The surface covered by this minibinder combines a strand whose backbone is available for pairing, a neighbouring patch of leucine and valine side chains, and a proline-containing loop. It belongs to a PemK/MazF family toxin from a type II toxin-antitoxin system of Pseudomonadota.

Target sequence: MICDRFDVVAVPFPVGAVTPTGRRPALALTTRTLNLAQGHTVFAMITSAETAGWATDITVADLGAAGLPAPSVVRLKLFTLDNAVPLGRLGTLAKKDAKAVRRALREALGEDD

Starting binder, 82 residues long: GFEDVDEYETENFKLVVDKDEGIVFIFVYDIKVNGNPIEIFFIFTLKKFKELFGDLTLEEIEEIAEEMAKEMIELLRELLKQ

The predicted pose of the binder on its target:
């Protein structure tokens, strides 16, 4: 499937193996146009807010819009998947959450030097 | 080559070949951007990995992986300017 930027999608479980029963939410970071042109999409991992946090974690405020059933964070574990691999769309970040993610990425990755 | 190892690691790079699941992980470690630790990895099917990297040495794969990680960061920076 071709993701739009800030879609939340189910992906095969990226640690240990791609398995038919393993699924994890991930956040698309690259635009639909770029994803289509490249044949792959860049994601950030979404994980439970219950785990030990990274200083750069972004809490997802609107879980309903994102299609997430439990308190979750966007973590700066970045990865690429071929467009054939994502399993389905769970939702899309609300504007407030998308803005928070963009701000966090600018702070973490920005050209400050 | 890569088919002779289940795992290959340097200070900044790890390759894990899971033949049972038919997948390959590439991790690029210790990427720091503006002092922030960023973790970057790539996931391939074993078939796709062989198509892309099957003729390369482990050192060549490491060099390409580091380039891919830098390209990902630059791509994201460009998108953030919008």
């Amino acid at each position: 499937m071709i993701c739009d930027r800030f879609d939340v999608v189910a992906v095969p479980f990226p640690v240990g193996a791609v398995t038919p029963t393993g699924r994890r939410p991930a956040l698309a970071l690259t635009t639909r146009t770029l994803n289509l042109a490249q044949g792959h999409t860049v994601f950030a991992m979404i994980t439970s807010a219950e785990t030990a946090g990274w200083a750069t974690d972004i809490t997802v405020a609107d879980l309903g819009a994102a299609g997430l059933p439990a308190p979750s964070v966007v973590r700066l574990k970045l990865f690429t998947l071929d467009n054939a691999v994502p399993l389905g769309r769970l939702g899309t970040l609300a504007k407030k959450d998308a803005k928070a993610v963009r701000r966090a990425l600018r702070e973490a990755l920005g050209e400050d030097d | 080559g890569f088919e002779d190892v289940d795992e290959y690691e340097t200070e900044n790079f790890k390759l894990v070949v899971d033949k049972d699941e038919g997948i390959v992980f590439i991790f690029v470690y210790d990427i720091k951007v503006n002092g922030n630790p960023i973790e970057i990895f790539f996931i391939f099917t074993l078939k796709k990995f062989k198509e892309l990297f099957g003729d390369l040495t482990l050192e060549e794969i490491e060099e390409i992986a580091e380039e891919m990680a830098k390209e990902m960061i630059e791509l994201l920076r460009e998108l953030l300017k919008q």

All structures and binding effects described here were predicted by computer, not measured in a laboratory.

In the starting model, the binder's fourth strand paired with the target through the backbones of Glu39 and Phe41, while its Ile38 rested against target Leu76, Leu78 and Leu109. The binder's second helix laid Met72, Leu76 and Leu80 across the hydrophobic patch, and Phe25 on its third strand met the loop. Each variant was made from the best design so far, the incumbent, and compared with it.

Ile40→Val, in the binder's fourth strand, was predicted to be tolerated, ranking about level with the starting design, which stayed the incumbent. Both side chains only grazed target Leu78, so removing a single carbon probably cost little packing.

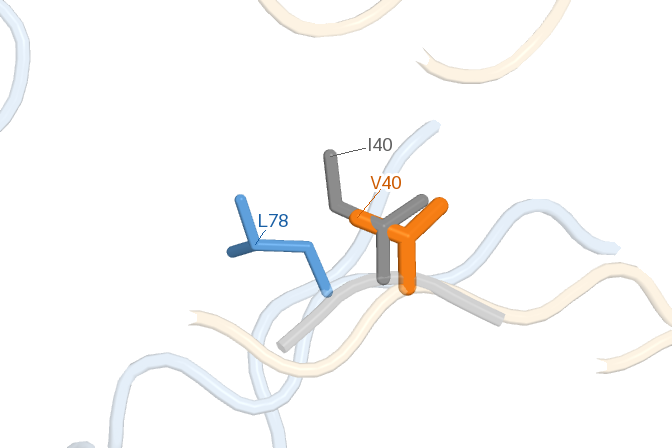
Ile40→Val beside target Leu78, with the old side chain in gray, the new one in orange and the target in blue. The close-ups each come from a single predicted structure, whose polar contacts are dashed; only those that persist from model to model count as bonds in the text.

Glu39→Asp/Ile43→Lys ranked far worse. Binder Glu39 had lain against target Trp54 and Lys77, and binder Ile43 against target Leu81. The variant could not be placed reliably on the target, so its contacts are unknown. Shortening one residue and putting a charge in place of a hydrophobic one may have disturbed the pairing strand at two points.

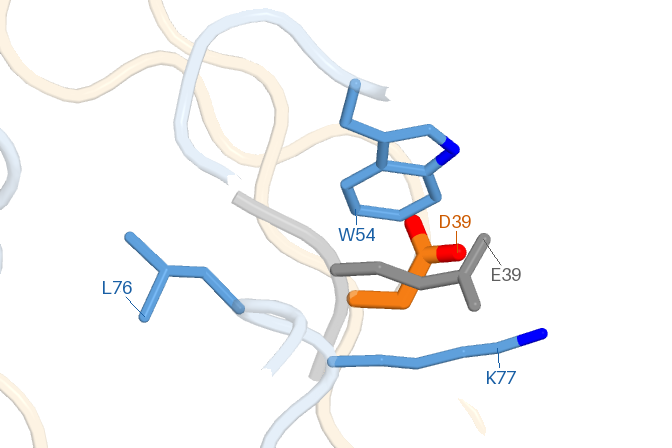
The site of Glu39→Asp, with target Trp54, Leu76 and Lys77.

Glu21→Ala/Glu39→Arg/Ile73→Phe made a much poorer predicted binder. Arg39 preserved the binder's backbone pairing but brought a positive charge close to target Lys77. Binder Ala21 gave up a faint loop contact, and Phe73 on the second helix leaned on target Leu109. Charge repulsion is a plausible cause, although the three substitutions were not separated.

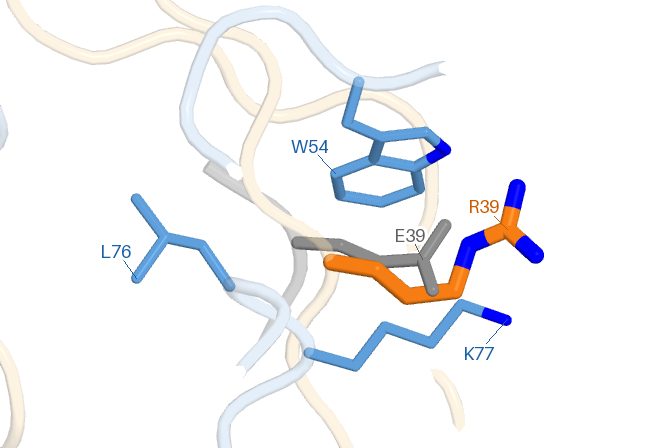
Glu39→Arg near target Trp54, Leu76 and Lys77.

Asn12→Lys/Ile38→Met left the ranking essentially unchanged and was not kept. Binder position 12, in a loop, had no lasting contact with the target in either form. Met38 held on to target Leu76 and Leu109, though not Leu78, suggesting that a flexible hydrophobic side chain could stand in for the branched one.

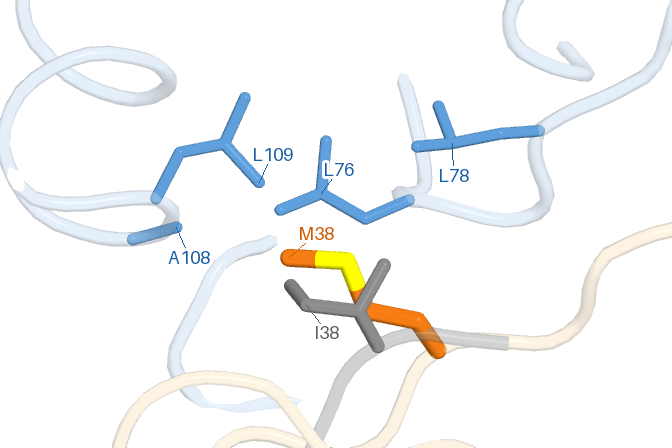
Ile38→Met among target Leu76, Leu78, Ala108 and Leu109.

With Glu21→Lys/Arg77→Gln, the design ranked about the same, and the incumbent stayed. Binder position 21 remained at the fringe of the interface despite its reversed charge. On the second helix, Gln77 reproduced the arginine's packing and its hydrogen bond to the backbone of target Leu109, which may explain the tolerance.

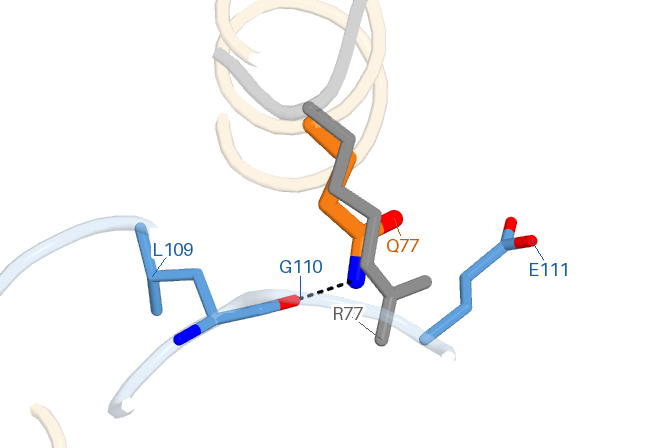
Arg77→Gln beside target Leu109, Gly110 and Glu111.

Leu76→Phe, on the binder's second helix, was predicted to be damaging. The leucine had nestled against target Leu29, Val42 and Leu109, and the ring reached these plus Leu78. However, binder Arg77 lost its packing against target Leu109, and binder Leu80 lost touch with target Arg102. The extra bulk may have kept the rest of the helix from seating as well.

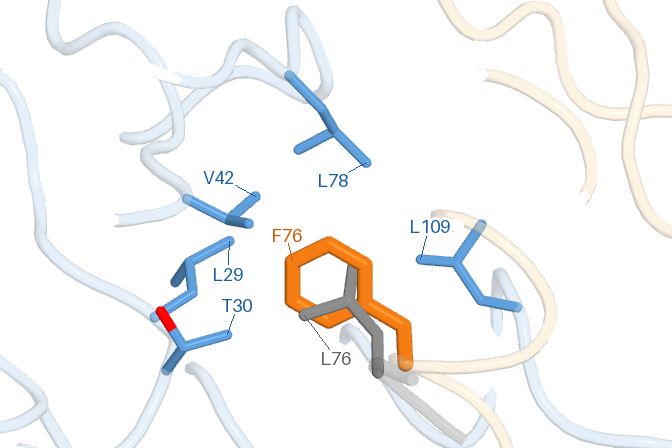
Leu76→Phe surrounded by target Leu29, Thr30, Val42, Leu78 and Leu109.

Ile38→Asp ranked far below the incumbent. Where the binder's isoleucine had met a cluster of target leucines, the aspartate merely brushed target Trp54. The binder shifted, and its Glu39 lost the backbone hydrogen bonds to target Leu76 and Leu78. Burying a carboxylate among leucines is costly, and avoiding that burial probably pulled this end of the strand away.

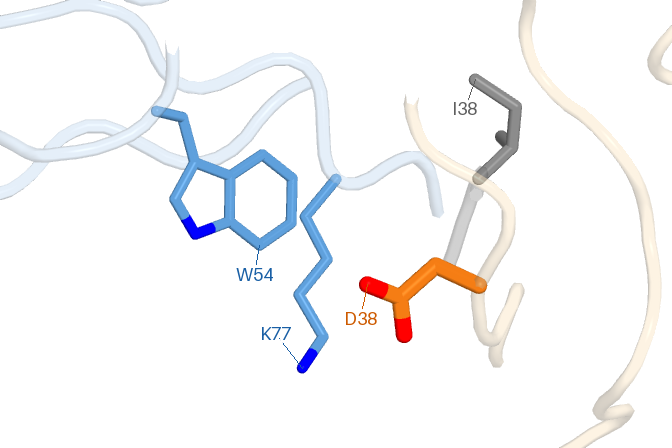
Ile38→Asp with target Trp54 and Lys77, the old binder superimposed on the new pose.

Pro37→Lys/Glu39→Asp/Arg77→Gln was predicted to be severely damaging. Binder Lys37 lost the proline's marginal contact with target Trp54, while Gln77 still held target Leu109. The largest local change was at binder Asp39, which lost both the packing against target Trp54 and Lys77 and the backbone pairing. Aspartate is shorter than glutamate and less suited to strands, making it a likely, though unproven, cause.

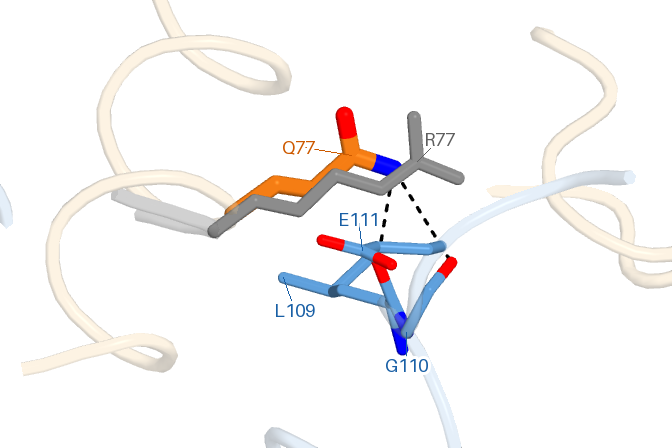
Arg77→Gln shown with target Leu109, Gly110 and Glu111.

Asp18→Glu/Met72→Asn gave a poorer predicted binder. Glu18, on the binder's second strand, newly reached target Val18 and Pro20. On the helix, Asn72 formed a hydrogen bond to target Thr80 but surrendered the methionine's contacts with target Val42, Leu78 and Phe79. The new interactions apparently did not repay the loss of hydrophobic packing.

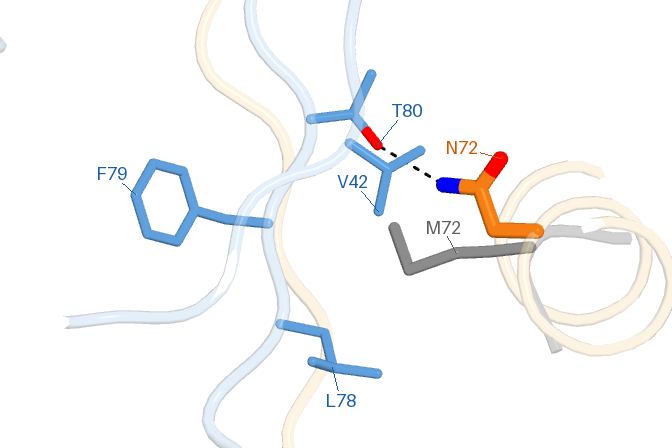
Met72→Asn facing target Val42, Leu78, Phe79 and Thr80.

Phe41→Thr/Met72→Ala/Leu79→Phe ranked much worse, and no dependable arrangement of the complex emerged. In the incumbent, binder Phe41 and Met72 had both touched target Phe79, one from the strand and one from the helix. Shrinking both may have hollowed out the interface, though the larger ring at binder position 79, formerly next to target Thr30, could also have contributed.

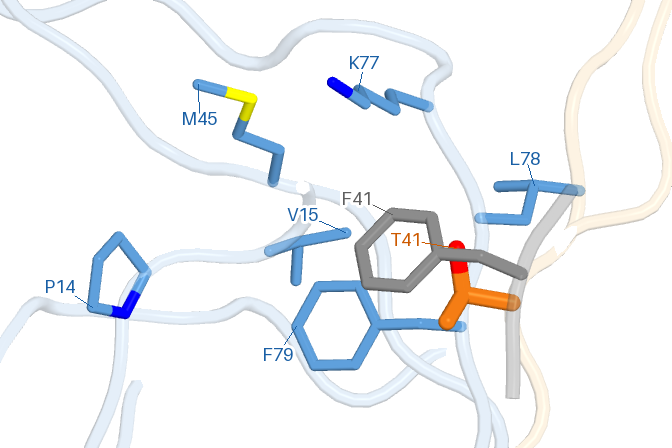
The site of Phe41→Thr, with target Pro14, Val15, Met45, Lys77, Leu78 and Phe79.

For Arg77→Tyr/Leu79→Phe, the result was a far poorer predicted binder. Tyr77 kept the hydrogen bond to target Leu109 and added contact with target Asp112. Binder Phe79 met target Arg5 and Leu105 instead of Thr30, and binder Leu76 came away from target Val42. Two new rings may have fitted this helix face badly, but the contacts do not clearly account for so large a drop.

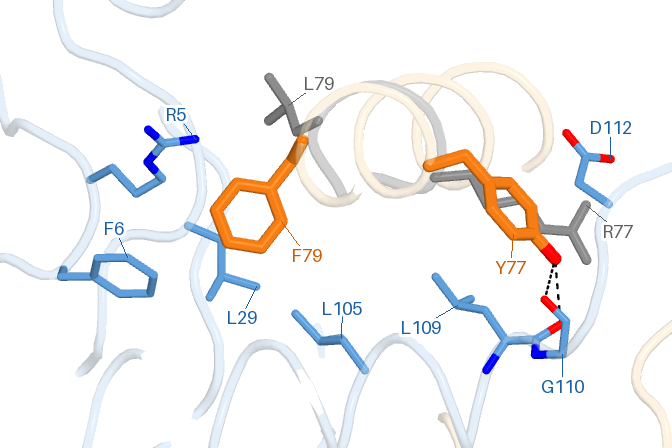
Arg77→Tyr/Leu79→Phe near target Arg5, Leu105, Leu109 and Asp112.

Phe42→Glu/Leu76→Glu/Leu80→Ala was predicted to be highly damaging and yielded no trustworthy binding geometry. It put a charge where binder Leu76 had met the hydrophobic patch, trimmed the leucine that had touched target Arg102, Leu105 and Arg106, and replaced the ring beside target Thr80. Any of these could have mattered, with the charge in the patch a natural suspect.

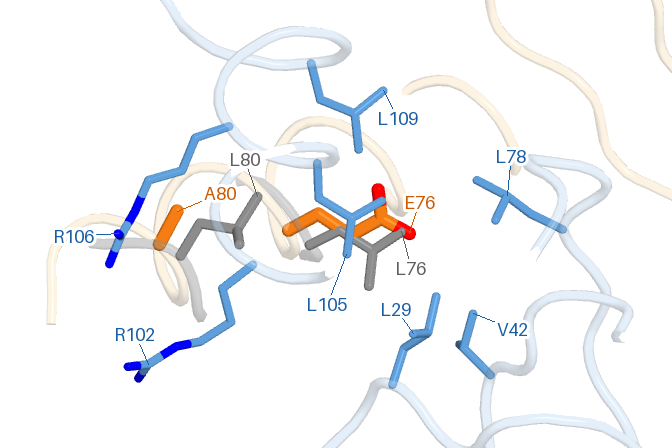
Leu76→Glu/Leu80→Ala overlaid on the earlier design's pose, with target Leu29, Val42, Arg102, Leu105, Arg106 and Leu109.

Phe42→His ranked better and became the incumbent. The binder's phenylalanine had simply rested against target Thr80, whereas histidine hydrogen-bonded to it. Next door, binder Ile43 gained a backbone hydrogen bond with target Asp82, extending the strand pairing, and binder Asn34 gained one to the backbone of target Ala108. A ring with polar nitrogens seems a better partner for threonine, which carries a hydroxyl group.

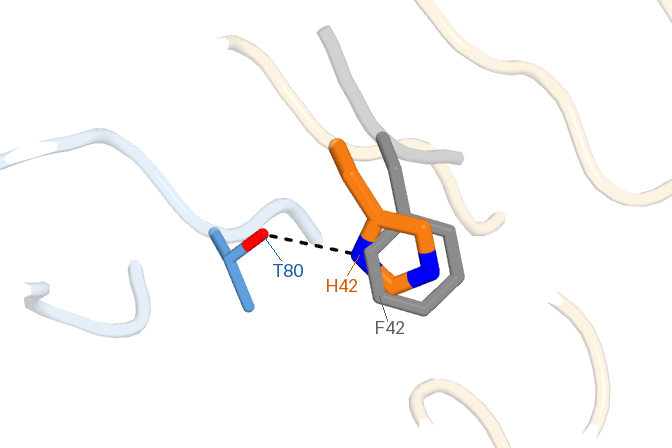
Phe42→His opposite target Thr80.

Added to the His42 design, Glu39→Asp/Ile43→Val/Arg77→Gln ranked worse. Binder Asp39 again lost the glutamate's packing and backbone pairing. Val43 stayed paired with target Thr80 and Asp82 but no longer reached target Phe79, and Gln77 lacked the arginine's contact with target Glu111. The penalty cannot be assigned to any one substitution.

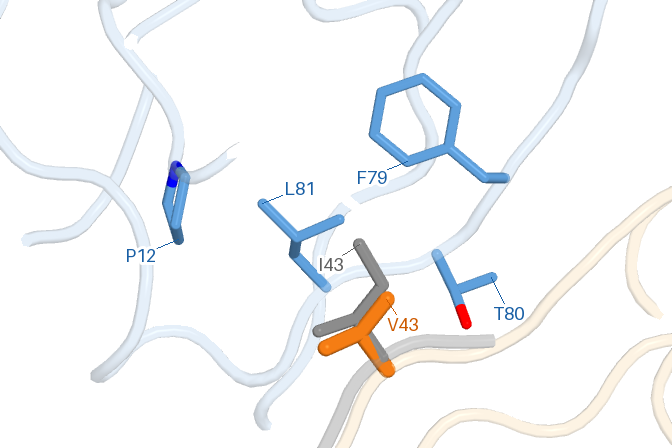
Ile43→Val with target Pro12, Phe79, Thr80 and Leu81.

Arg77→Gln alone was predicted to be damaging. The hydrogen bond to target Leu109 survived, but the contact with target Glu111 disappeared, as did the bonds from binder Asn34 and Asn36 to the backbone of target Ala108. The same substitution had been tolerated alongside Glu21→Lys in the starting design. Perhaps arginine's reach mattered more once it touched Glu111, or perhaps the companion substitution had masked a cost.

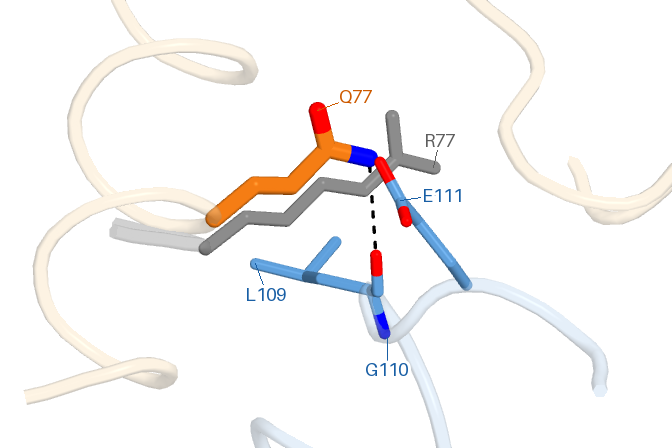
Arg77→Gln next to the target's Leu109, Gly110 and Glu111.

Ile38→Met/Ile43→Val produced a better predicted binder, and both substitutions were carried forward. Met38 touched target Leu78, as the isoleucine had in this incumbent. Val43 kept its backbone pairing and its contact with target Leu81 while exchanging target Phe79 for Val85. Binder Glu39 left target Trp54 and formed a salt bridge with target Lys77. The strand may have settled more comfortably, but neither substitution was tested alone, and each had appeared earlier in a variant that brought no gain.

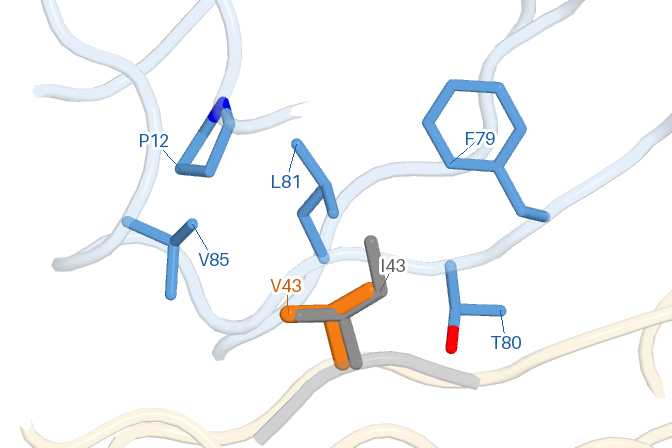
Ile43→Val among target Pro12, Phe79, Thr80, Leu81 and Val85.

Lys32→Pro/Thr45→Ser/Leu56→Lys was predicted to be advantageous and replaced the incumbent. Binder Thr45 had only skimmed the target, but Ser45 hydrogen-bonded to target Asp82 through both backbone and side chain. Pro32, on the third strand, made a new contact with target Asp113, and binder Asn34 and Gly35 gained backbone hydrogen bonds with target Asp112 and Asp113, respectively. Proline's rigidity may have helped shape that loop to receive the target's tail. Binder Lys56, like the leucine before it, made no persistent contact, and the share of each substitution remains unknown.

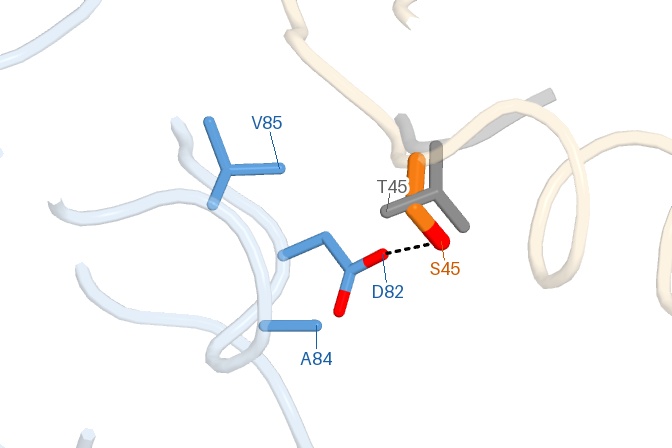
Thr45→Ser beside target Asp82, Ala84 and Val85.

The best design overall carried Lys32→Pro/Ile38→Met/Phe42→His/Ile43→Val/Thr45→Ser/Leu56→Lys. It ranked far better than the start, and its interface was predicted with confidence.

Its sequence: GFEDVDEYETENFKLVVDKDEGIVFIFVYDIPVNGNPMEIFHVFSLKKFKELFGDKTLEEIEEIAEEMAKEMIELLRELLKQ

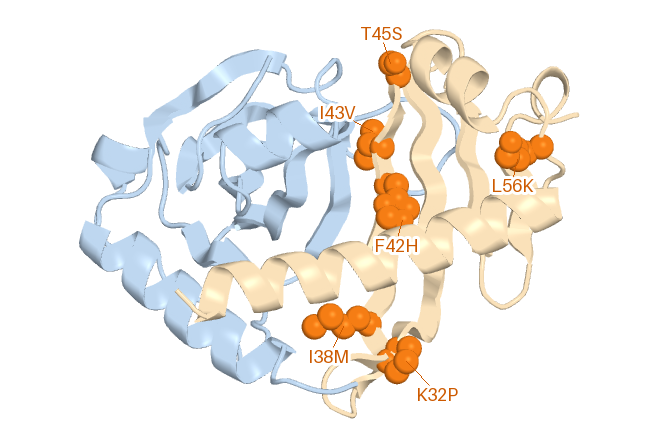
The whole final complex, with the target in pale blue, the binder in pale orange and the side chains that differ from the start as orange spheres.

Against this target, the predictions favored a binder strand paired along target Leu78, Thr80 and Asp82. On that binder strand, they preferred hydrophobic isoleucine or methionine at 38, glutamate at 39 to complement target Lys77, and a hydrogen-bonding histidine at 42. The best design also kept aromatic Phe41 and had a compact valine at 43 and a serine at 45, although the evidence for these, as for Glu39, came from combined substitutions.

On the binder's helix, the predictions favored nonaromatic hydrophobic side chains, Met72, Leu76, Leu79 and Leu80, over the patch around target Leu29, Val42 and Leu109. Binder Arg77 and the stretch from Pro32 to Gly35 held the target's tail, largely through its backbone. The clearest things to avoid were aspartate at binder position 38, phenylalanine at 76 and, in the His42 design, glutamine at 77. Variants that shortened Glu39 or reversed its charge, made Met72 small or polar, or added aromatic bulk to the helix also ranked worse, even when they gained new contacts.